Varying a helical minibinder against a bacterial blue copper protein

The starting design was a 64-residue helical minibinder that sat with its third and fourth helices against its target, a bacterial blue (type 1) copper domain-containing protein.

Target: MNSRSRRNLFAAVAGLALLTVGCGGAPNAATITLTDFKITSGLAQVRAGQPVTLTIVNGGRVDHNLKLDPVATDAALPETLKPGERTTVTLSFKASGTFGYACTLPGHAPAGMTGTVTVVS

Starting design: MRERLKKMSPEEVFRFFKELVERNRSRLSPRGRRKFDAFLEHMSPEEIAQLAVVIYDVVLEELQ

The predicted pose of the binder on its target:
């Protein structure tokens, strides 16, 4: 049994878990794209307390929004993004859990404009 | 048809989409069916009429 081979495997794994951010800037960034009538999110998992920079883009042909569960974060987002509009916010999540987000315009969430983010400790 | 949708009353647009979805139900996936049923259930005729062209294009995209 070769201990040298196991050390190499651990180095590769370390690169996967910790390398999304550098010091001195926003440590994590993700884009959430709103289309007619979908939400595509690059934000699947985040660490509680760690700042994330979100770019939210309306790539659709009608108005959309994104509302995050207020229990999870205090971030203020525009009530509506018109087609082609975008907003960028830096926020953090208060505690671990799985939290929902949705477009709250009438009919959009039931039509499929929902999703979740997993917040880990 | 898109020009015709713009000239319909909200009630006519609502009925048009209801009939379109019912006529084509077998050509929609379960997800597509839920999407269009959700529009009819959760949006007023006025709200549907305001978005009619976009909703129509989304229906056409979902038909197989």
């Amino acid at each position: 049994m070769n201990s040298r081979s196991r050390r190499n495997l651990f180095a590769a794994v370390a690169g996967l878990a910790l390398l999304t951010v550098g010091c001195g800037g926003a440590p994590n960034a993700a884009t959430i794209t709103l289309t007619d009538f979908k939400i595509t999110s690059g934000l699947a998992q985040v660490r509680a307390g760690q700042p994330v920079t979100l770019t939210i883009v309306n790539g659709g042909r009608v108005d959309h929004n994104l509302k995050l569960d207020p229990v999870a974060t205090d971030a203020a987002l525009p009530e509506t993004l018109k087609p082609g509009e975008r907003t960028t916010v830096t926020l953090s999540f208060k505690a671990s859990g799985t939290f929902g987000y949705a477009c709250t315009l009438p009919g959009h969430a039931p039509a499929g404009m929902t999703g979740t983010v997993t917040v880990v400790s | 048809m898109r020009e015709r949708l713009k000239k319909m009353s909200p009630e006519e647009v609502f009925r048009f989409f209801k009939e379109l979805v019912e006529r084509n139900r077998s050509r929609l996936s379960p997800r597509g069916r839920r999407k269009f049923d959700a529009f009819l259930e959760h949006m007023s005729p006025e709200e549907i009429a305001q978005l009619a062209v976009v909703i129509y294009d989304v229906v056409l995209e979902e038909l197989q």

On the binder's third helix, Lys35, Ala38, Phe39 and His42 together covered the target's helical Pro110 and Ala111 and its loop residue Phe37. On the fourth, Glu47, Leu51, Val54, Ile55 and Val58 lay across target loops carrying Asp36, Phe37, Arg61, Val62 and Pro106, while Asp57 formed a salt bridge with the target's Arg61.

All structures and effects on binding described here were computed predictions, not measurements. Each variant carried mutations in the binder and was compared with the template, the best design up to that point.

The first variant, p.His42Gln, was predicted to be severely damaging. His42 had rested against the target's Pro110, and with glutamine the binder could not be placed reliably. A flat imidazole ring may suit the proline surface better than a flexible amide does.

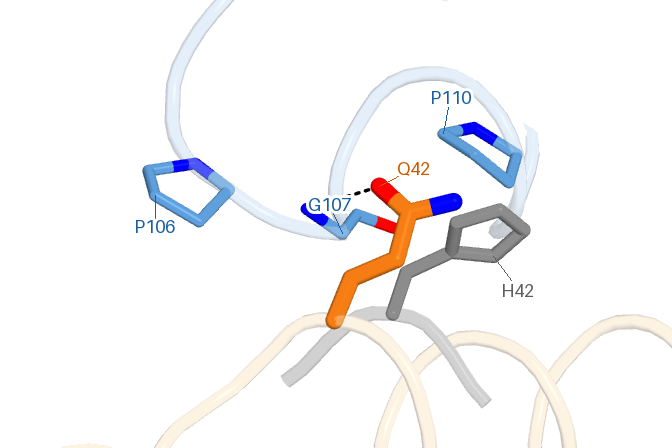
The p.His42Gln site beside target Pro106, Gly107 and Pro110, with the old side chain gray, the new one orange and target residues blue. Only one of the repeated predictions is pictured each time, with dashes for its possible hydrogen bonds; a bond that most other predictions lack is treated as absent in the text.

With p.Ala38Gly + p.Leu51Ala + p.Asp57Asn, the modelled interface deteriorated sharply, and no dependable arrangement emerged. The mutations removed a methyl group from target Pro110 and Ala111, shortened the side chain facing Val62 and neutralized the partner of Arg61. Any of these losses could have mattered.

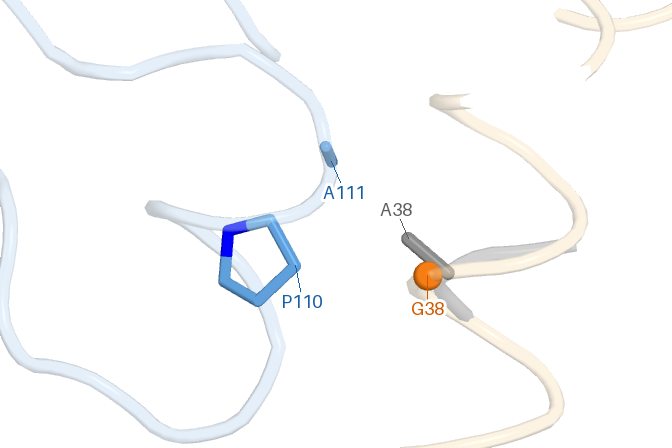
The p.Ala38Gly mutation with target Pro110 and Ala111.

The p.Met43Asp variant was expected to be a much weaker binder. Met43, in a binder loop, had only grazed target Pro106 and Gly107, so its contacts hardly explained why the binder's position became uncertain. It may have supported the binder's own fold.

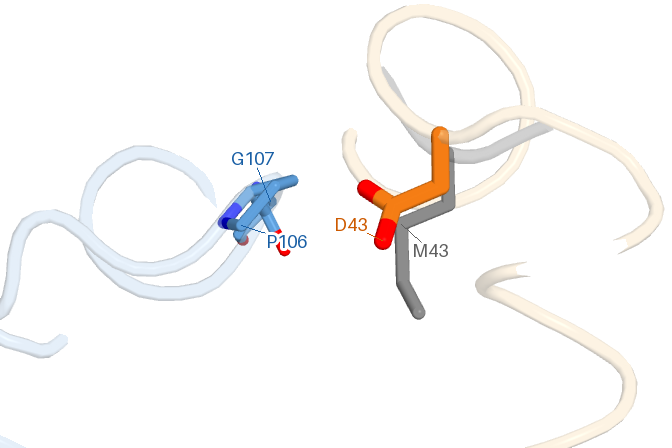
The p.Met43Asp mutation near target Pro106 and Gly107.

The pair p.Glu47Gln + p.Leu51Asp was predicted to be advantageous and became the template. Gln47 still met target Pro106, and Asp51 still met Val62. In effect, a negative charge moved one turn along the helix. The unchanged partners did not explain the gain, and neither mutation could be credited alone.

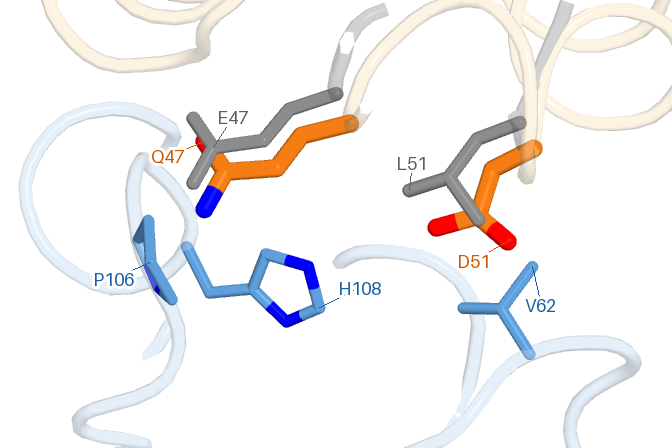
The p.Leu51Asp and p.Glu47Gln mutations with target Val62, Pro106 and His108.

Next, p.Lys35Trp + p.Phe39Met was predicted to weaken binding greatly. Both original residues had touched target Ala111, with Phe39 also reaching Phe37, but the variant had no trustworthy placement. Tryptophan's bulk, the loss of the phenyl ring, or both may have spoiled the fit.

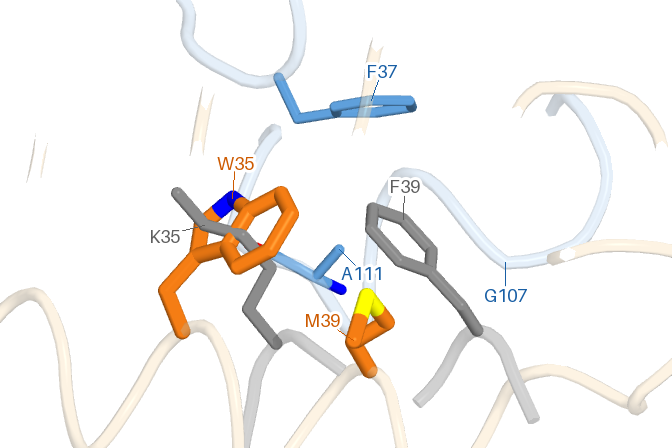
The p.Lys35Trp and p.Phe39Met mutations with target Phe37, Gly107 and Ala111.

The modelled interface deteriorated markedly with p.Ala38Leu + p.Asp57Gln. Where alanine had nestled against target Pro110 and Ala111, the larger leucine only brushed Pro110, perhaps for lack of room. Neutral Gln57 gave up the salt bridge and scarcely reached Arg61.

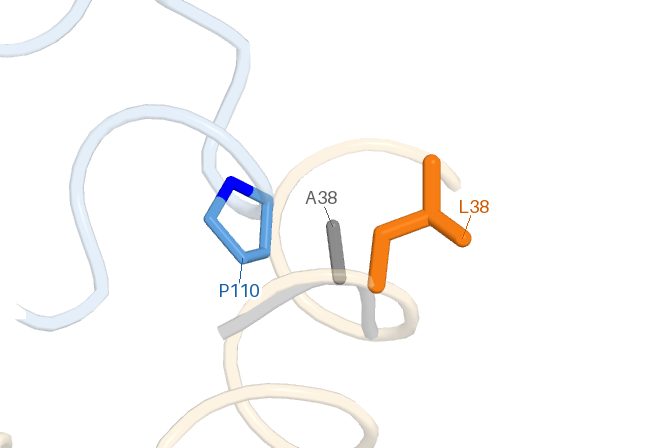
The p.Ala38Leu mutation by target Pro110, with the old binder laid onto the new pose.

The combination p.Asp51Asn + p.Asp57Glu was expected to give a weaker binder. Asn51 stayed against target Val62, Glu57 kept the salt bridge to Arg61, and the binder's Glu61 added another. The contacts thus did not account for the decline, though lost charge at 51 or extra length at 57 might have.

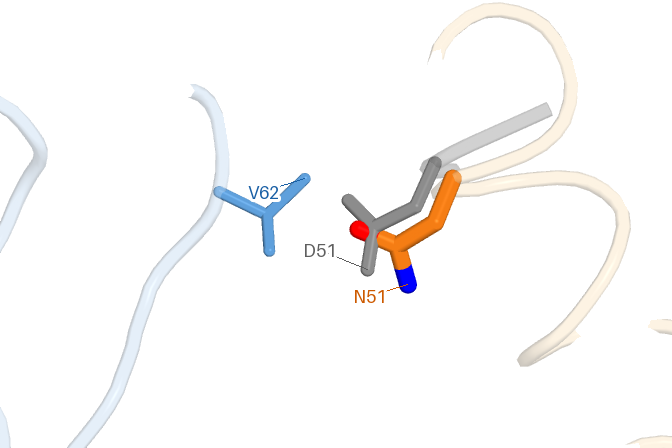
The p.Asp51Asn mutation beside target Val62.

Making p.Phe39Ala + p.Asp51Glu + p.Val53Ile was predicted to be highly damaging. Ala39 lost target Phe37 and only skimmed Pro110 and Ala111, while Ile53, like the valine, was marginal to Arg61. Glu51 kept Val62 and added a hydrogen bond to His108, and the binder's Met43 and Val54 gained contacts with target Gly107 and Phe37, respectively. These additions may have been too little to replace the buried ring.

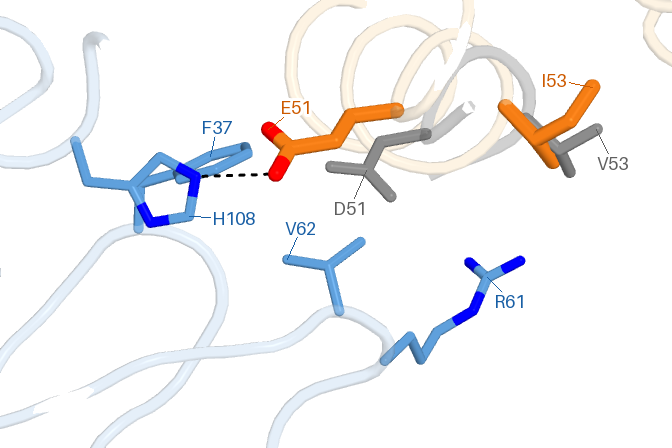
The p.Asp51Glu and p.Val53Ile mutations with target Phe37, Arg61, Val62 and His108.

On its own, p.Ile55Leu was predicted to be tolerated, with no clear change, and was not retained. Leucine met target Phe37 as isoleucine had, and the binder's Phe39 picked up Gly107. Either hydrophobic isomer appeared to suit the aromatic neighbor.

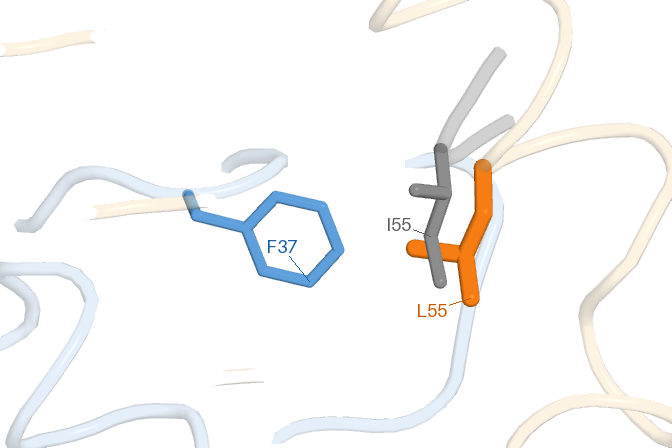
The p.Ile55Leu mutation beside target Phe37.

For p.Phe39Met + p.Asp51Tyr, the prediction was much weaker binding. Met39 kept target Phe37 and Ala111, and Tyr51 extended beyond Val62 to Phe37 and His108, hydrogen bonding to the latter. However, the binder's Ala38 lost Ala111 and its Val58 lost Phe37, suggesting that the new side chains had shifted the helices.

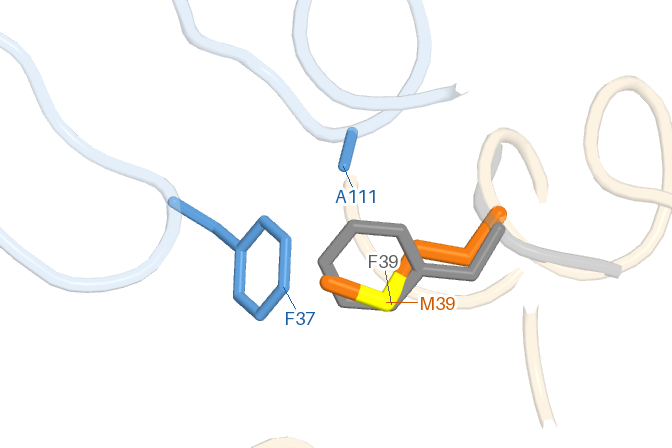
The p.Phe39Met mutation with target Phe37 and Ala111, with the old binder laid onto the new pose.

The single mutation p.Val54Tyr was predicted to be very damaging. Valine had fitted among target Asp36, Arg61 and Val62, whereas tyrosine left the complex without a credible arrangement. The ring was probably too large for that space.

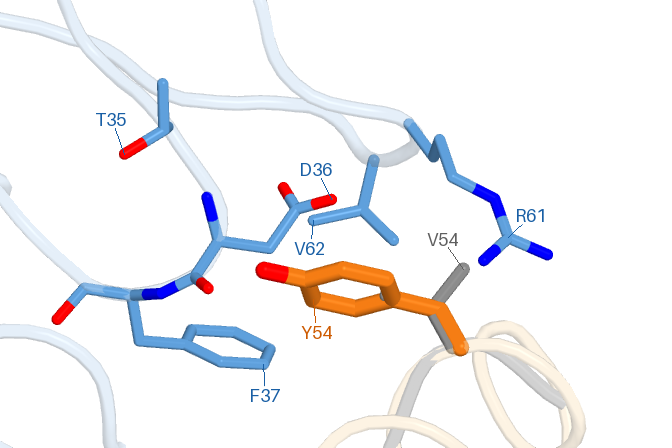
The p.Val54Tyr variant laid onto the earlier design's pose, with target Thr35, Asp36, Phe37, Arg61 and Val62.

With p.Lys35Met, the modelled interface improved, and this variant became the template. Methionine kept the contact with target Ala111, and the binder's Arg31 gained a hydrogen bond to the backbone of target Phe37. A long, flexible side chain without lysine's charge plausibly suited this nonpolar patch.

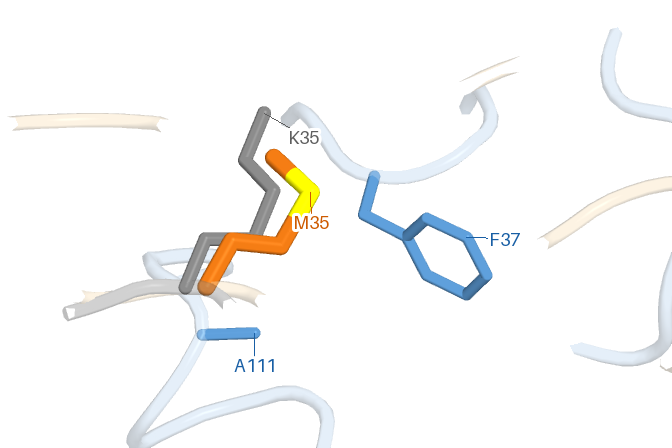
The p.Lys35Met mutation with target Phe37 and Ala111.

The charge reversal p.Glu22Arg was predicted to be tolerated without benefit and was set aside. Neither side chain at this position on the second helix made a lasting contact with the target.

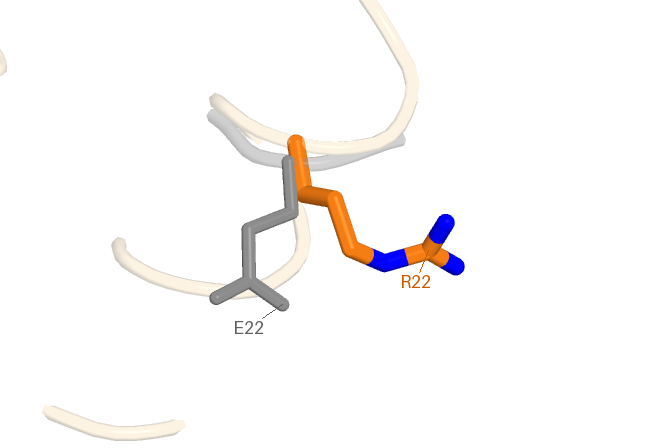
The p.Glu22Arg mutation, with no target residue close enough to draw.

Together, p.Ala49Gly + p.Ile55Leu + p.Val59Phe were predicted to strengthen binding, and all three entered the template. Leu55 maintained the contact with target Phe37, while positions 49 and 59 had no steady target partner before or after. Since p.Ile55Leu alone had been neutral in an earlier template, an indirect effect on the fourth helix was possible, but the contacts offered no explanation.

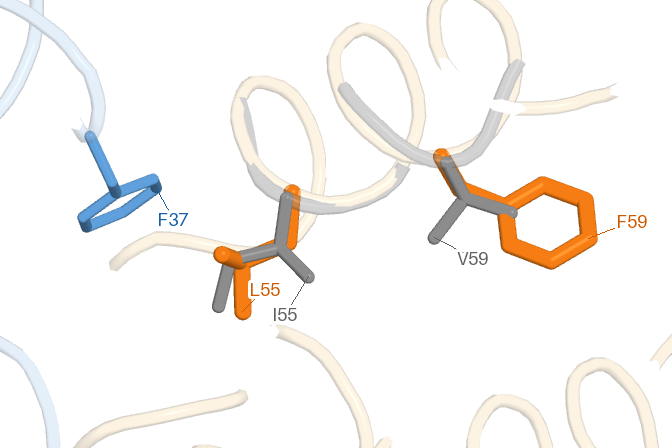
The p.Ile55Leu and p.Val59Phe mutations with target Phe37.

Repeated in this template, p.Glu22Arg left predicted binding about the same and was not kept. The position still had no persistent contact with the target.

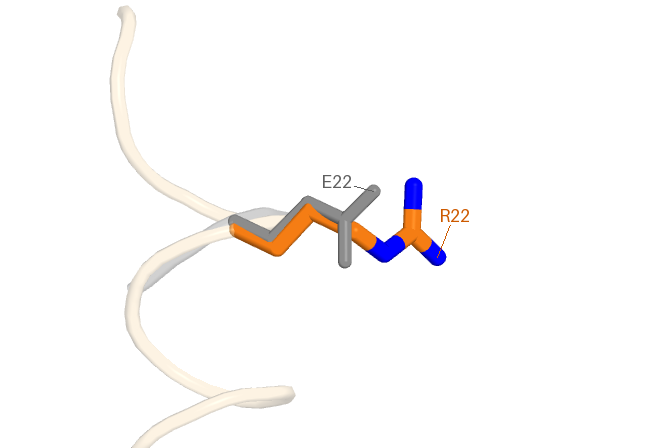
The p.Glu22Arg mutation, again with no target residue near enough to show.

A far weaker binder was expected from p.Phe39Ile. Isoleucine made only glancing contact with target Phe37 and Ala111, and the binder's Val58 also lost Phe37. As a lone mutation, it suggested that hydrophobicity was insufficient here and that the ring's reach and shape mattered.

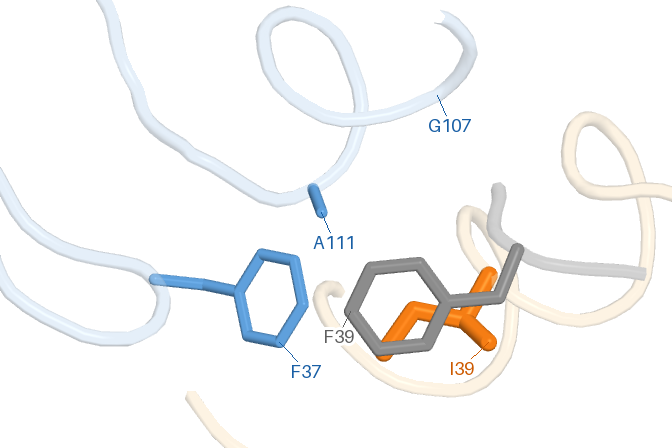
The p.Phe39Ile mutation with target Phe37, Gly107 and Ala111.

Under p.Ala38Ser + p.Asp51Tyr, the modelled interface deteriorated substantially. Ser38 retained target Pro110 and Ala111 and added a hydrogen bond to the Gly107 backbone. Tyr51 still met Val62, but the binder's Gln47 lost Pro106. The added polarity at 38 or bulk at 51 may have cost more than the bond supplied.

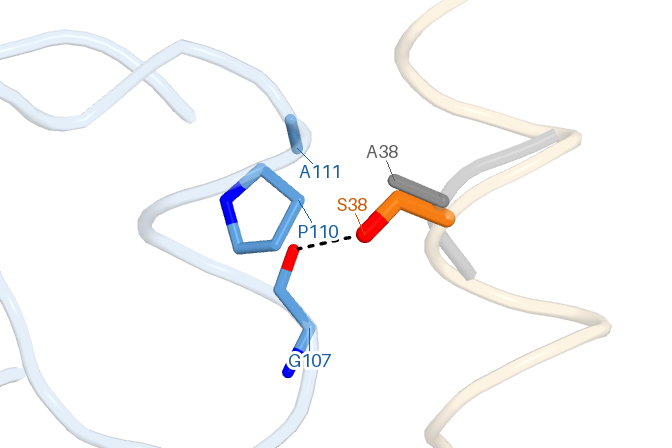
The p.Ala38Ser mutation with target Gly107, Pro110 and Ala111.

The p.Ala38Asp + p.Asp51Leu + p.Leu55Ile variant was predicted to bind much more weakly and could not be positioned with confidence. Leu51 and Ile55 restored starting residues that had faced target Val62 and Phe37. A charge against nonpolar Pro110 and Ala111 made Asp38 a plausible cause, although it was not tested alone.

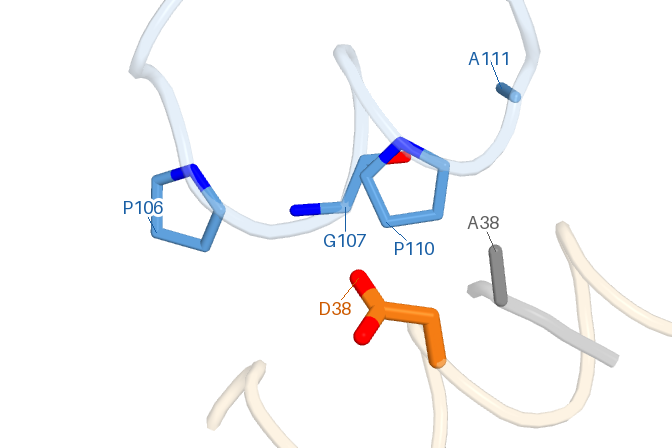
The p.Ala38Asp mutation with target Pro106, Gly107, Pro110 and Ala111.

Introducing p.Met35Ser + p.Phe39Tyr was predicted to weaken binding drastically, leaving the binder's placement unresolved. In this template, both original residues lay against target Phe37 and Ala111. Serine offered little nonpolar surface, and tyrosine's hydroxyl may have been hard to accommodate.

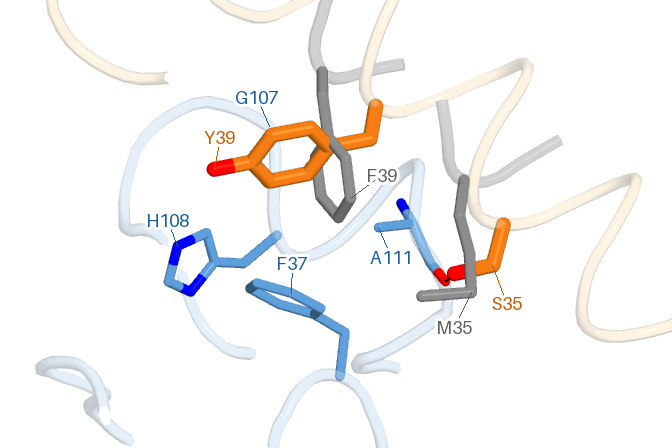
The p.Phe39Tyr and p.Met35Ser mutations with target Phe37, Gly107, His108 and Ala111.

The best design overall carried p.Lys35Met + p.Glu47Gln + p.Ala49Gly + p.Leu51Asp + p.Ile55Leu + p.Val59Phe. Its interface was modelled with confidence, and it was expected to be a far stronger binder than the starting design.

Final design: MRERLKKMSPEEVFRFFKELVERNRSRLSPRGRRMFDAFLEHMSPEQIGQDAVVLYDVFLEELQ

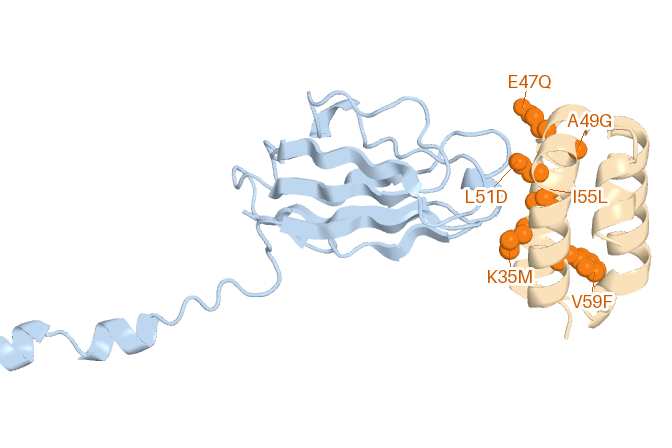
The final complex, with the target pale blue, the binder pale orange and side chains that differ from the start as orange spheres.

For this target, the predictions favored close nonpolar cover of Phe37, Pro110 and Ala111. On the binder's third helix, that meant flexible, uncharged methionine at 35, small alanine at 38, phenylalanine at 39 and a histidine ring at 42, with Arg31 hydrogen bonding to the target backbone. On the fourth, they favored compact valine at 54, leucine or isoleucine at 55 and valine at 58, plus Gln47 and Asp51 as a pair facing target Pro106 and Val62. Gly49 and Phe59 were favored only as part of a group. Asp57 was never profitably replaced, although its salt bridge was not among the final contacts.

The predictions argued against glutamine at 42, aspartate at 43, tyrosine at 54 and isoleucine at 39. Every other replacement of Phe39, Ala38 or Asp51 also fared poorly, though always alongside other mutations. Extra hydrogen bonds or salt bridges did not by themselves ensure better predicted binding, and the preferred designs kept the close fit of both helices.